# Designing a minibinder against a Paramecium MSP domain

The binder covers a surface made mostly of β-strands on an MSP domain-containing protein from Paramecium. One target strand offers its backbone for pairing, hydrophobic side chains cluster beside it, and two consecutive arginines add positive charge.

Target sequence: MQLCPQVDDNEPIVLGNVSEEWQFFLEAWKHIPIKYYSLQVGSGITTNRRLLYINPKREGVSYQIKTNMPHLISIKNNSLILSKDEGMYVKFTITPPSTPCKINVKFVIEDIITQLPVEGIEMEINVKNF

Starting binder, 76 residues: QSDAEEFERLAAELARRFPSESPGYIVEDDEEEAEAERQAALGLRRLGVPFLIDESSPAEERALFQALVRVARRMQ

Predicted starting complex, target first:
């Protein structure tokens, strides 16, 4: 019997090989505002989403977007250049497993210039049979 | 009634019926609606009306937002 890695919705899949970037990501999560979303997707069905991100700063900022589950979530545009009060879409593809389940995915949004996290997104993905 | 007045009326109704603390919007990626939806969301922000709409949002809340989107489309 082949042992599979344990998967935790709130942690990287391969903990023993977590890069320094992912350890920074996990620590940053404790200190930034978190916005929560809930989605429903069909099991085994690749689907596309757009998420409107509205600049929380009072100035123009270039943002970088990262996820803790890059095998499940493919971000089409990893960066946004936003003026004051501007909002633009983060577009991504979800490739869910073929078995119904619930998966919690994290995104972190960082200021590219300062390399500091600004905001987190926690997304509950409900994988269902339709 | 002008489109701007209609937008403000609908925005007030959304805020009254579905209060929220911060703006958020996520939906299936449909290119035809994306710009009108962005404009409606930015309009709500300019009016100081927070909203949170995802796939678990009540159907009536989503319908109100879509009415705002239709008004925003006419204002383009």
């Amino acid at each position: 019997m082949q042992l599979c890695p344990q998967v935790d919705d709130n942690e990287p899949i391969v903990l023993g090989n977590v890069s320094e970037e992912w350890q920074f990501f996990l620590e940053a999560w404790k200190h930034i505002p978190i916005k929560y979303y809930s989605l429903q997707v069909g099991s085994g069905i690749t689907t596309n989403r757009r998420l409107l991100y509205i600049n929380p700063k009072r100035e123009g900022v270039s943002y970088q977007i990262k996820t803790n589950m890059p095998h499940l979530i493919s971000i089409k545009n990893n960066s946004l250049i936003l003026s004051k009060d501007e909002g633009m879409y983060v577009k991504f593809t979800i490739t869910p497993p073929s078995t119904p389940c619930k998966i919690n995915v994290k995104f972190v949004i960082e200021d590219i210039i300062t390399q500091l996290p600004v905001e987190g997104i926690e997304m509950e993905i409900n994988v269902k049979n339709f | 009634q002008s489109d701007a007045e209609e937008f403000e009326r609908l925005a007030a109704e959304l805020a009254r019926r579905f209060p929220s603390e911060s703006p958020g919007y996520i939906v299936e990626d449909d290119e035809e609606e994306a710009e009108a939806e962005r404009q409606a969301a930015l309009g709500l922000r300019r009016l100081g009306v927070p909203f949170l709409i995802d796939e678990s949002s009540p159907a009536e809340e989503r319908a109100l937002f879509q009415a705002l989107v239709r008004v925003a489309r006419r204002m383009q």

At the start, the binder's first strand pairs with target R50 and L52, its second helix lies across target Y89 and I54, and the loop after its second strand follows target Y37 to Q40. Residues belong to the binder unless marked as the target's. All structures and binding changes here are a computational model's predictions, not experimental observations. Each mutant is made from the baseline, the best design so far, and compared with it.

1. E28L+D29N+R45M is predicted to bind far worse. In the baseline, D29 forms a salt bridge with target R50, E28 lies against target R49, and R45 pairs with target D85. The swaps remove all three charges, and the model cannot place the mutant reliably. Lost charge complementarity is a plausible cause, though no single swap can be blamed.

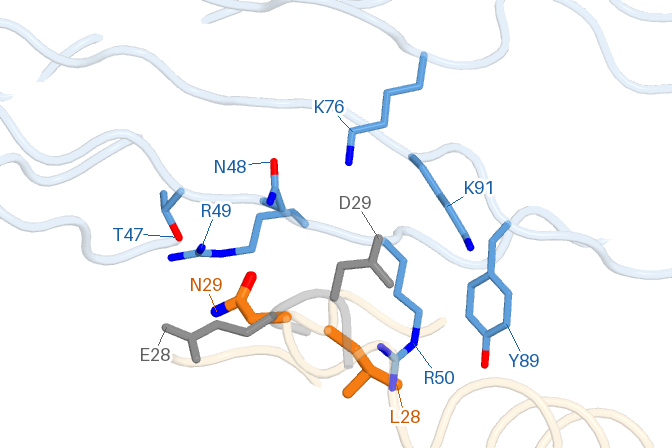
D29N and E28L near target N48, R49 and R50, with the mutant laid onto the baseline's pose, old side chains gray, new ones orange and target residues blue. Throughout, dashed lines are the polar contacts of just the one model drawn; a bond that most other predictions lack is treated as absent in the text.

2. E37I+L42T+D54L gives a large predicted loss. On the second helix, I37 gives up the salt bridge to target R50, while T42, like the leucine before it, only skims the surface. In the loop, L54 still rests on target Y37 but cannot make aspartate's hydrogen bond to the backbone of target S38. The missing polar contacts probably matter.

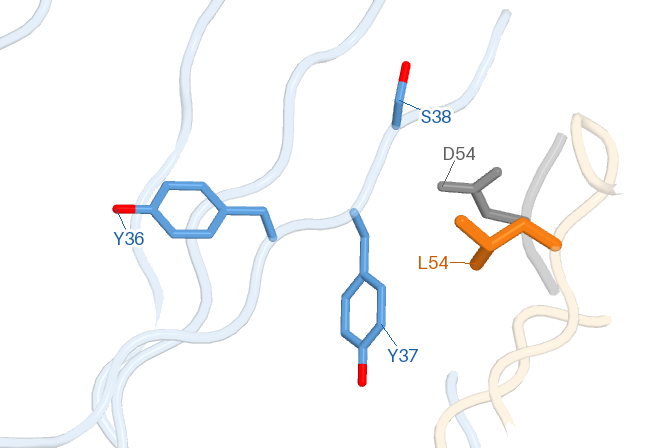
D54L beside target Y36, Y37 and S38.

3. D29N+E37W+R38L is much less likely to bind, by the model. D29 and E37 supply both of the baseline's salt bridges to target R50, and R38 stretches over target L52, M88 and Y89 to hydrogen-bond with the backbone of target G87. The replacements lack that charge and reach, and no dependable complex emerges.

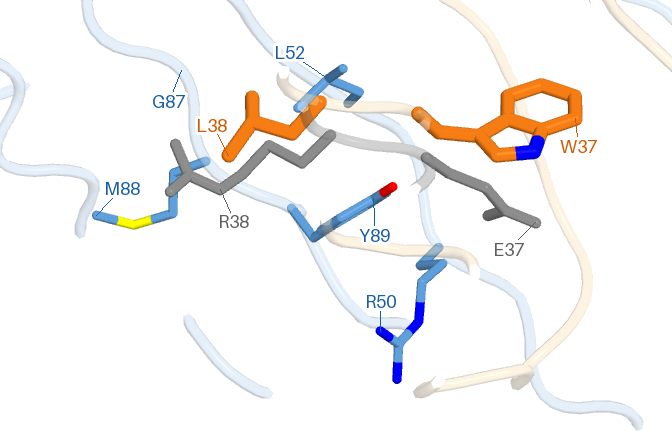
R38L and E37W with target R50, L52, G87, M88 and Y89.

4. V27F+D54E is predicted to diminish binding sharply. V27 sits in the paired strand, directly against target R50, where a phenyl ring may be too bulky. Glutamate at 54 lengthens the side chain that bonds to the backbone of target S38. The mutant's placement is uncertain, so any misfit remains conjecture.

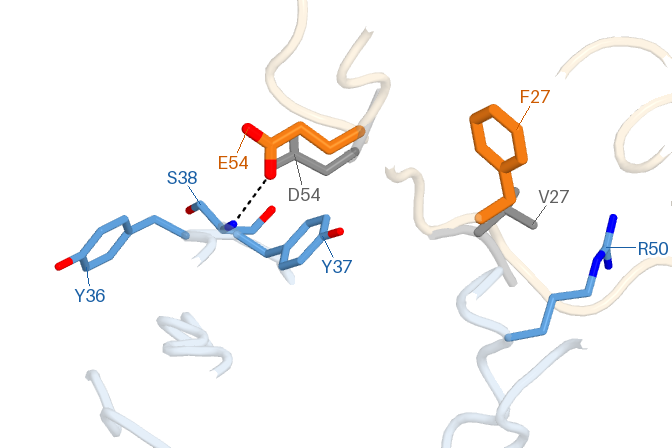
V27F and D54E with target Y37, S38 and R50.

5. For V27I+E31R+A34E, the predicted loss is large. V27 and the helix residue A34 both touch target R50, and both grow, while E31R puts a positive charge near that same arginine. Crowding and repulsion are reasonable suspects, but there is no trustworthy structure to check them against.

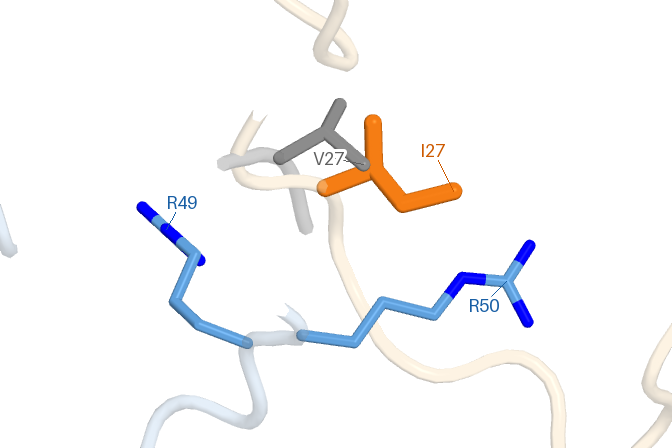
V27I next to target R49 and R50.

6. R38S+L52S+E55I is a far poorer predicted binder. The serines cut back side chains that cover target Y89 and Y37, respectively, and isoleucine cannot replace the salt bridge from E55 to target R49. Three separate parts of the interface change at once, and the model settles on no clear arrangement.

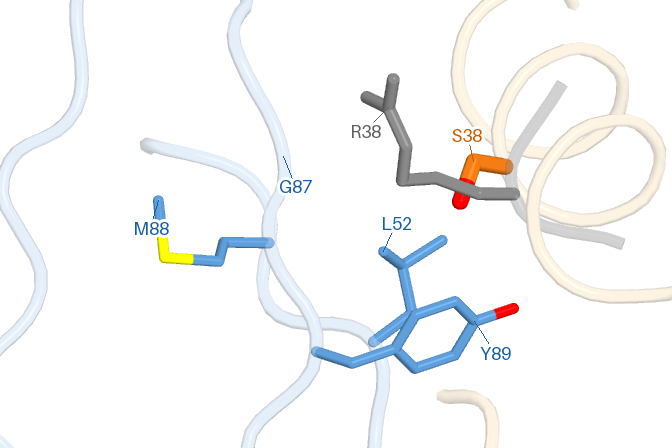
R38S with target L52, G87, M88 and Y89.

7. A41G+L42F is predicted to bind much worse. Both helix positions only graze the target, A41 near target L52 and L42 near target D85 to G87, so the old contacts explain little, and the new ones cannot be assigned. Glycine may loosen the helix, or phenylalanine may not fit.

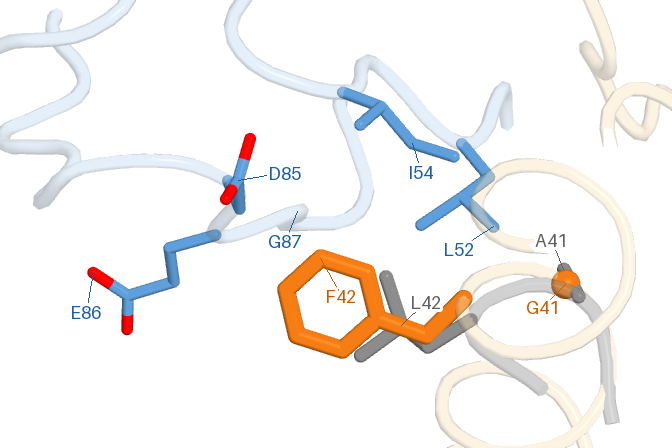
L42F and A41G near target L52, I54 and D85 to G87.

8. I26L+V27G is predicted to boost binding and becomes the baseline. L26 occupies the same hydrophobic patch as isoleucine, formed by target Y37, L39, L51, F92 and M123. G27 keeps the backbone pairing with target R50 but has no side chain to press against it. E31 gains a salt bridge to that arginine, while D29 loses some contacts. Extra room around target R50 may help, as may leucine's shape; the two cannot be separated here.

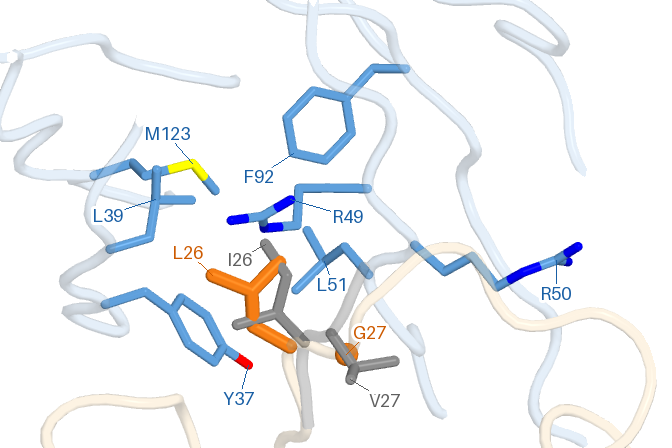
I26L and V27G among target Y37, L39, R50, L51, F92 and M123.

9. L42R+E55K brings a steep predicted loss. E55 lies on target L39, hydrogen-bonds to the backbone of target Q40 and pairs with target R49. Lysine reverses the charge facing that arginine, which is probably costly. The model finds no reliable complex, leaving the part played by the peripheral L42R unclear.

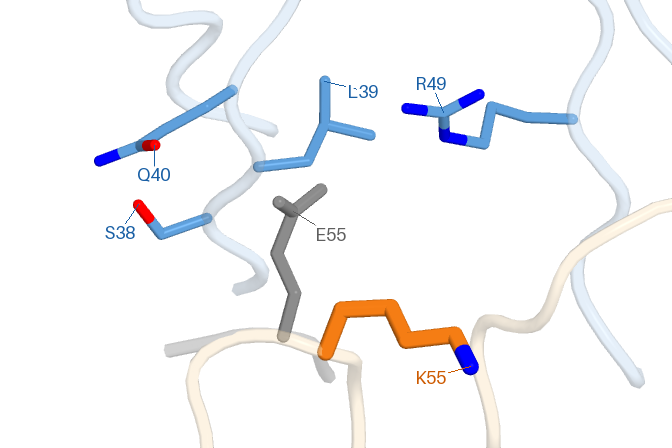
E55K with target S38, L39, Q40 and R49.

10. By the model, D29I+E31M+E55P is far less likely to bind. I29 still touches target N48, and P55 target L39, but the salt bridges from all three acids to target R49 and R50 are gone, as is the hydrogen bond to target Q40. E37 picks up target R50 and S56 bonds to target S38, apparently without making up the difference.

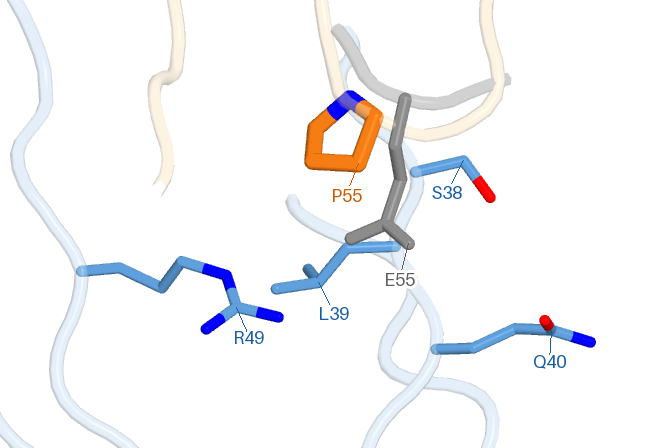
E55P beside target S38, L39, Q40 and R49.

11. L26M+E31H is a poorer predicted binder. Methionine reaches the same hydrophobic residues as leucine, so the visible change is at target R50: H31 merely brushes it, and D29 also loses its salt bridge, although E37 gains one. Weaker charge pairing could explain the result, but methionine may also carry a cost.

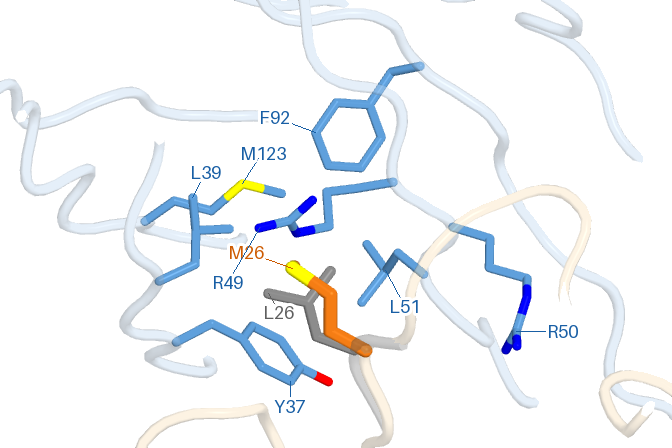
L26M among target Y37, L39, L51, F92 and M123.

12. G27L+E37Q is predicted to diminish binding greatly. With leucine at 27, the backbone hydrogen bond to target R50 disappears, although Q37 makes a new hydrogen bond to that residue. Together with the phenylalanine and isoleucine mutants, this suggests that bulk at 27 interferes with strand pairing.

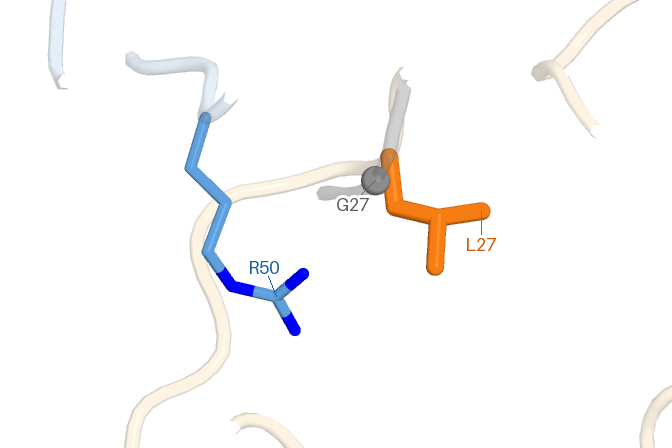
G27L next to target R50.

13. L52W+D54E is predicted to bind worse. On the second strand, tryptophan extends leucine's contact with target Y37 to target K35 and Y36. E54 keeps the hydrogen bond to target S38 but no longer nestles against target Y37 and S38, and E31 loses its salt bridge to target R50. The larger aromatic footprint seems not to repay those losses.

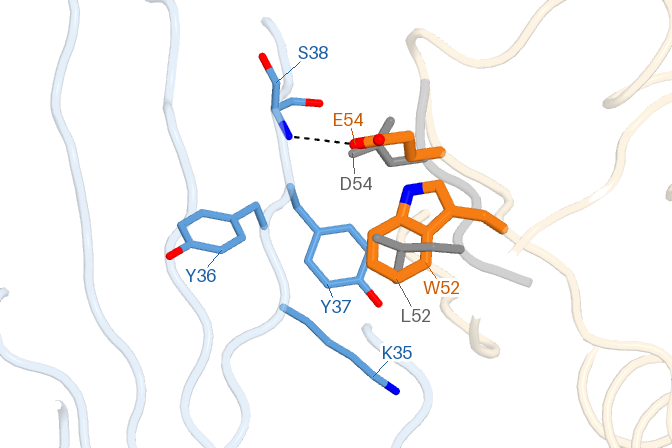
D54E and L52W along target K35 to S38.

14. E33K+R45H yields a predicted gain, and both swaps join the baseline. H45 stays against target I54 and trades arginine's hydrogen bond to the backbone of target N55 for close contact and a hydrogen bond with target D85. Position 33 has no persistent target contact before or after, so histidine is the likelier contributor, though an indirect effect of K33 is possible.

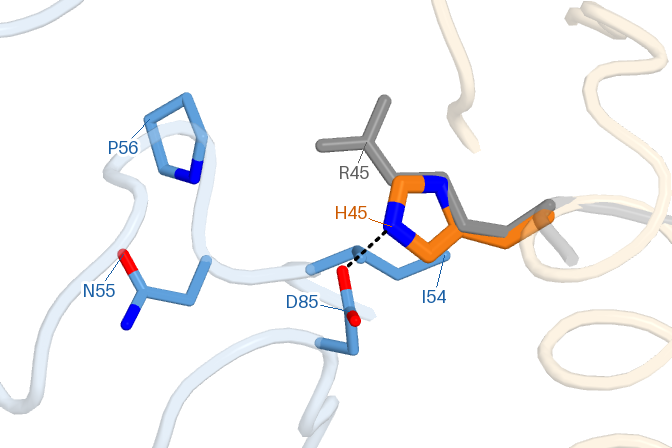
R45H with target I54, N55, P56 and D85.

15. With D29P+A34L, the model predicts a large loss. Proline removes the salt bridges from D29 to target R50 and K76. A34 fits closely against target R50 and Y89, whereas leucine hardly engages either. The binder shifts, and Y25 loses its backbone pairing with target L52, as might happen if a larger side chain or a stiffer loop pushed it out of place.

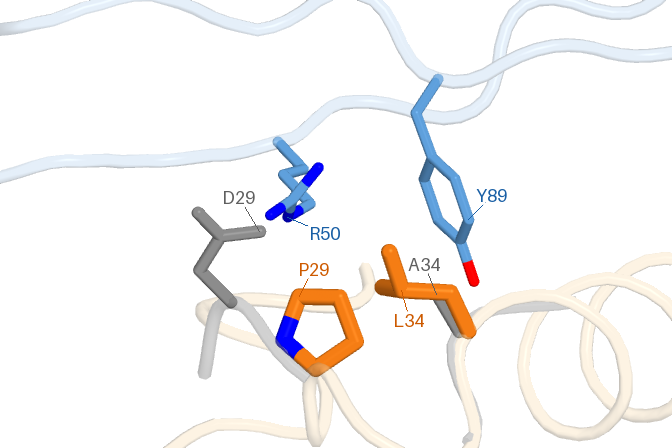
D29P and A34L near target R50 and Y89, with the baseline binder laid onto the mutant's pose.

16. G24W+E31Q is a much poorer predicted binder. Glycine in the first strand scarcely meets the target, while tryptophan reaches target K35, Y37, L51, Y53 and I121. However, P23 loses its hydrogen bond to target K35, and neutral Q31 cannot keep the salt bridge to target R50. Either the lost charge or the strain of fitting the ring could outweigh the added contact.

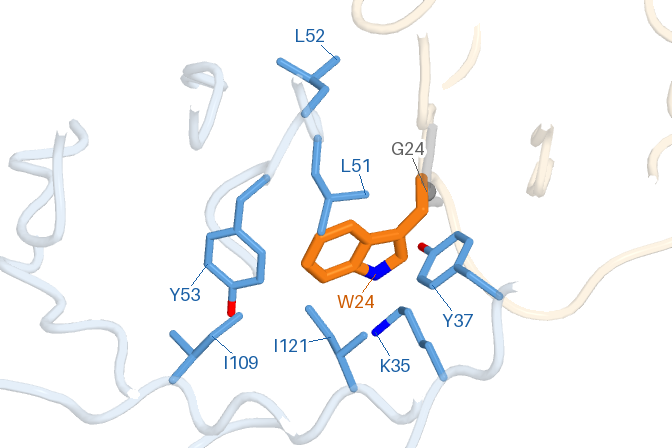
G24W among target K35, Y37, L51, Y53 and I121.

17. R38K+E55D leaves predicted binding about the same, so the baseline stands. K38 still covers target L52 and Y89 but drops the hydrogen bond to target G87. D55 retains glutamate's contacts, including the salt bridge to target R49, and adds backbone pairing with target S38. Both swaps conserve charge and appear tolerated, although opposing effects could be cancelling.

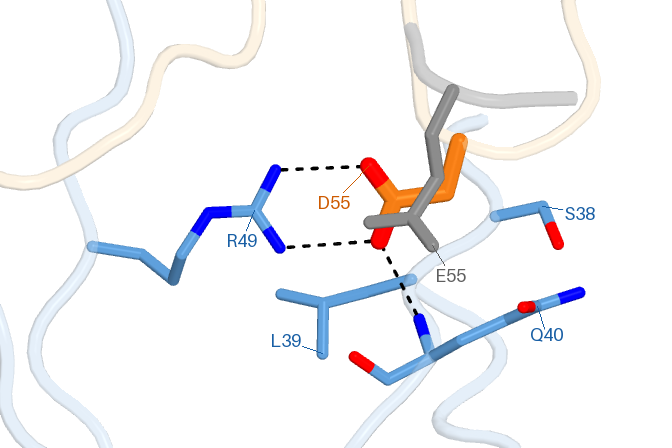
E55D with target S38, L39, Q40 and R49.

18. R38I+H45R is less likely to bind, by the model. The short, branched I38 still touches target Y89 but loses target L52 and the hydrogen bonds to target G87 and Y89. Arginine at 45 returns to the backbone of target N55 and gives up histidine's contacts with target D85. D29 also loses its salt bridge to target R50. Either swap could be responsible.

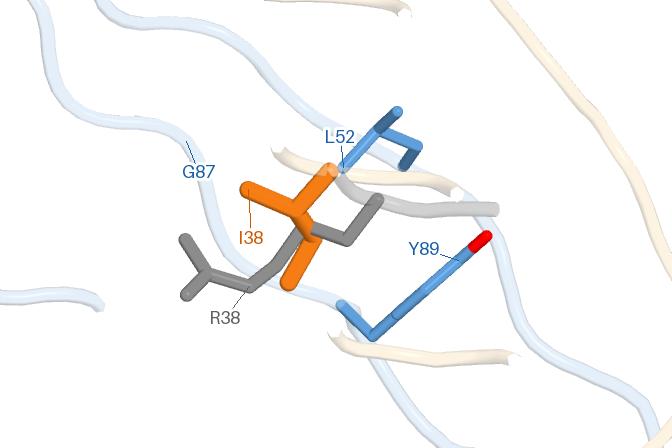
R38I beside target L52, G87 and Y89.

19. P23T+G27A+E55D is predicted to bind better, and all three swaps are kept. T23 preserves the backbone hydrogen bond to target K35 but loses proline's contact with target I54. A27 maintains the pairing with target R50 and adds a backbone hydrogen bond to target R49, while D55 again pairs with the backbone of target S38. Fuller backbone bonding may underlie the gain, though no swap is tested alone.

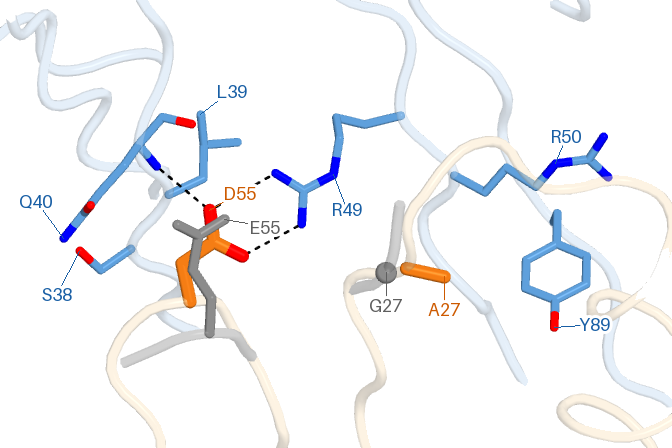
E55D and G27A with target S38, L39, Q40, R49 and R50.

Mutant 19 is the best design overall. It carries P23T+I26L+V27A+E33K+R45H+E55D relative to the starting binder, is predicted to bind far better than that design, and has a confidently modelled interface.

Final binder: QSDAEEFERLAAELARRFPSESTGYLAEDDEEKAEAERQAALGLHRLGVPFLIDDSSPAEERALFQALVRVARRMQ

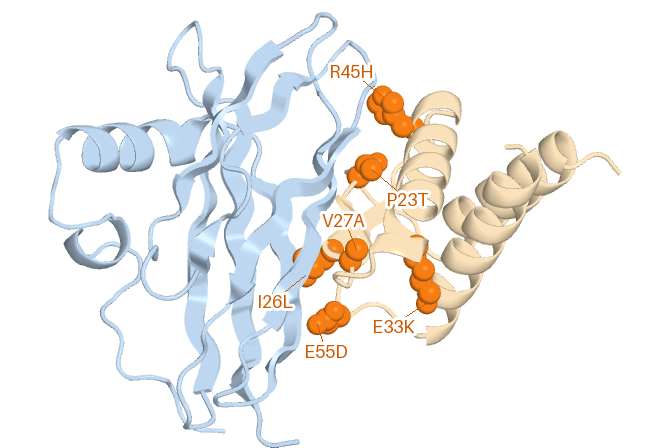
The whole final complex, with the target pale blue, the binder pale orange and side chains that differ from the start as orange spheres.

Every mutant combines swaps, so the preferences at single positions are inferences. The predictions favor a binder strand that pairs with target R50 and L52 through positions 27 and 25, with leucine at 26 in the hydrophobic patch and glycine or alanine at 27. They also favor acids around the two target arginines: D29 and E31 facing target R50, and E28 plus aspartate or glutamate at 55 facing target R49.

On the helix, the predictions favor a small alanine at 34 against target R50 and Y89, a long arginine or lysine at 38 across target L52 and Y89, and histidine at 45 beside target I54 and D85. Along target Y37 and S38, they favor keeping the binder's L52 and D54. The changes to avoid, by the model, are neutralizing or reversing the acids that face the arginines, shortening residue 38, and adding bulk at 27 or 34. Tryptophan at 24 or 52 touches more of the target, yet appears only in poorer predicted binders.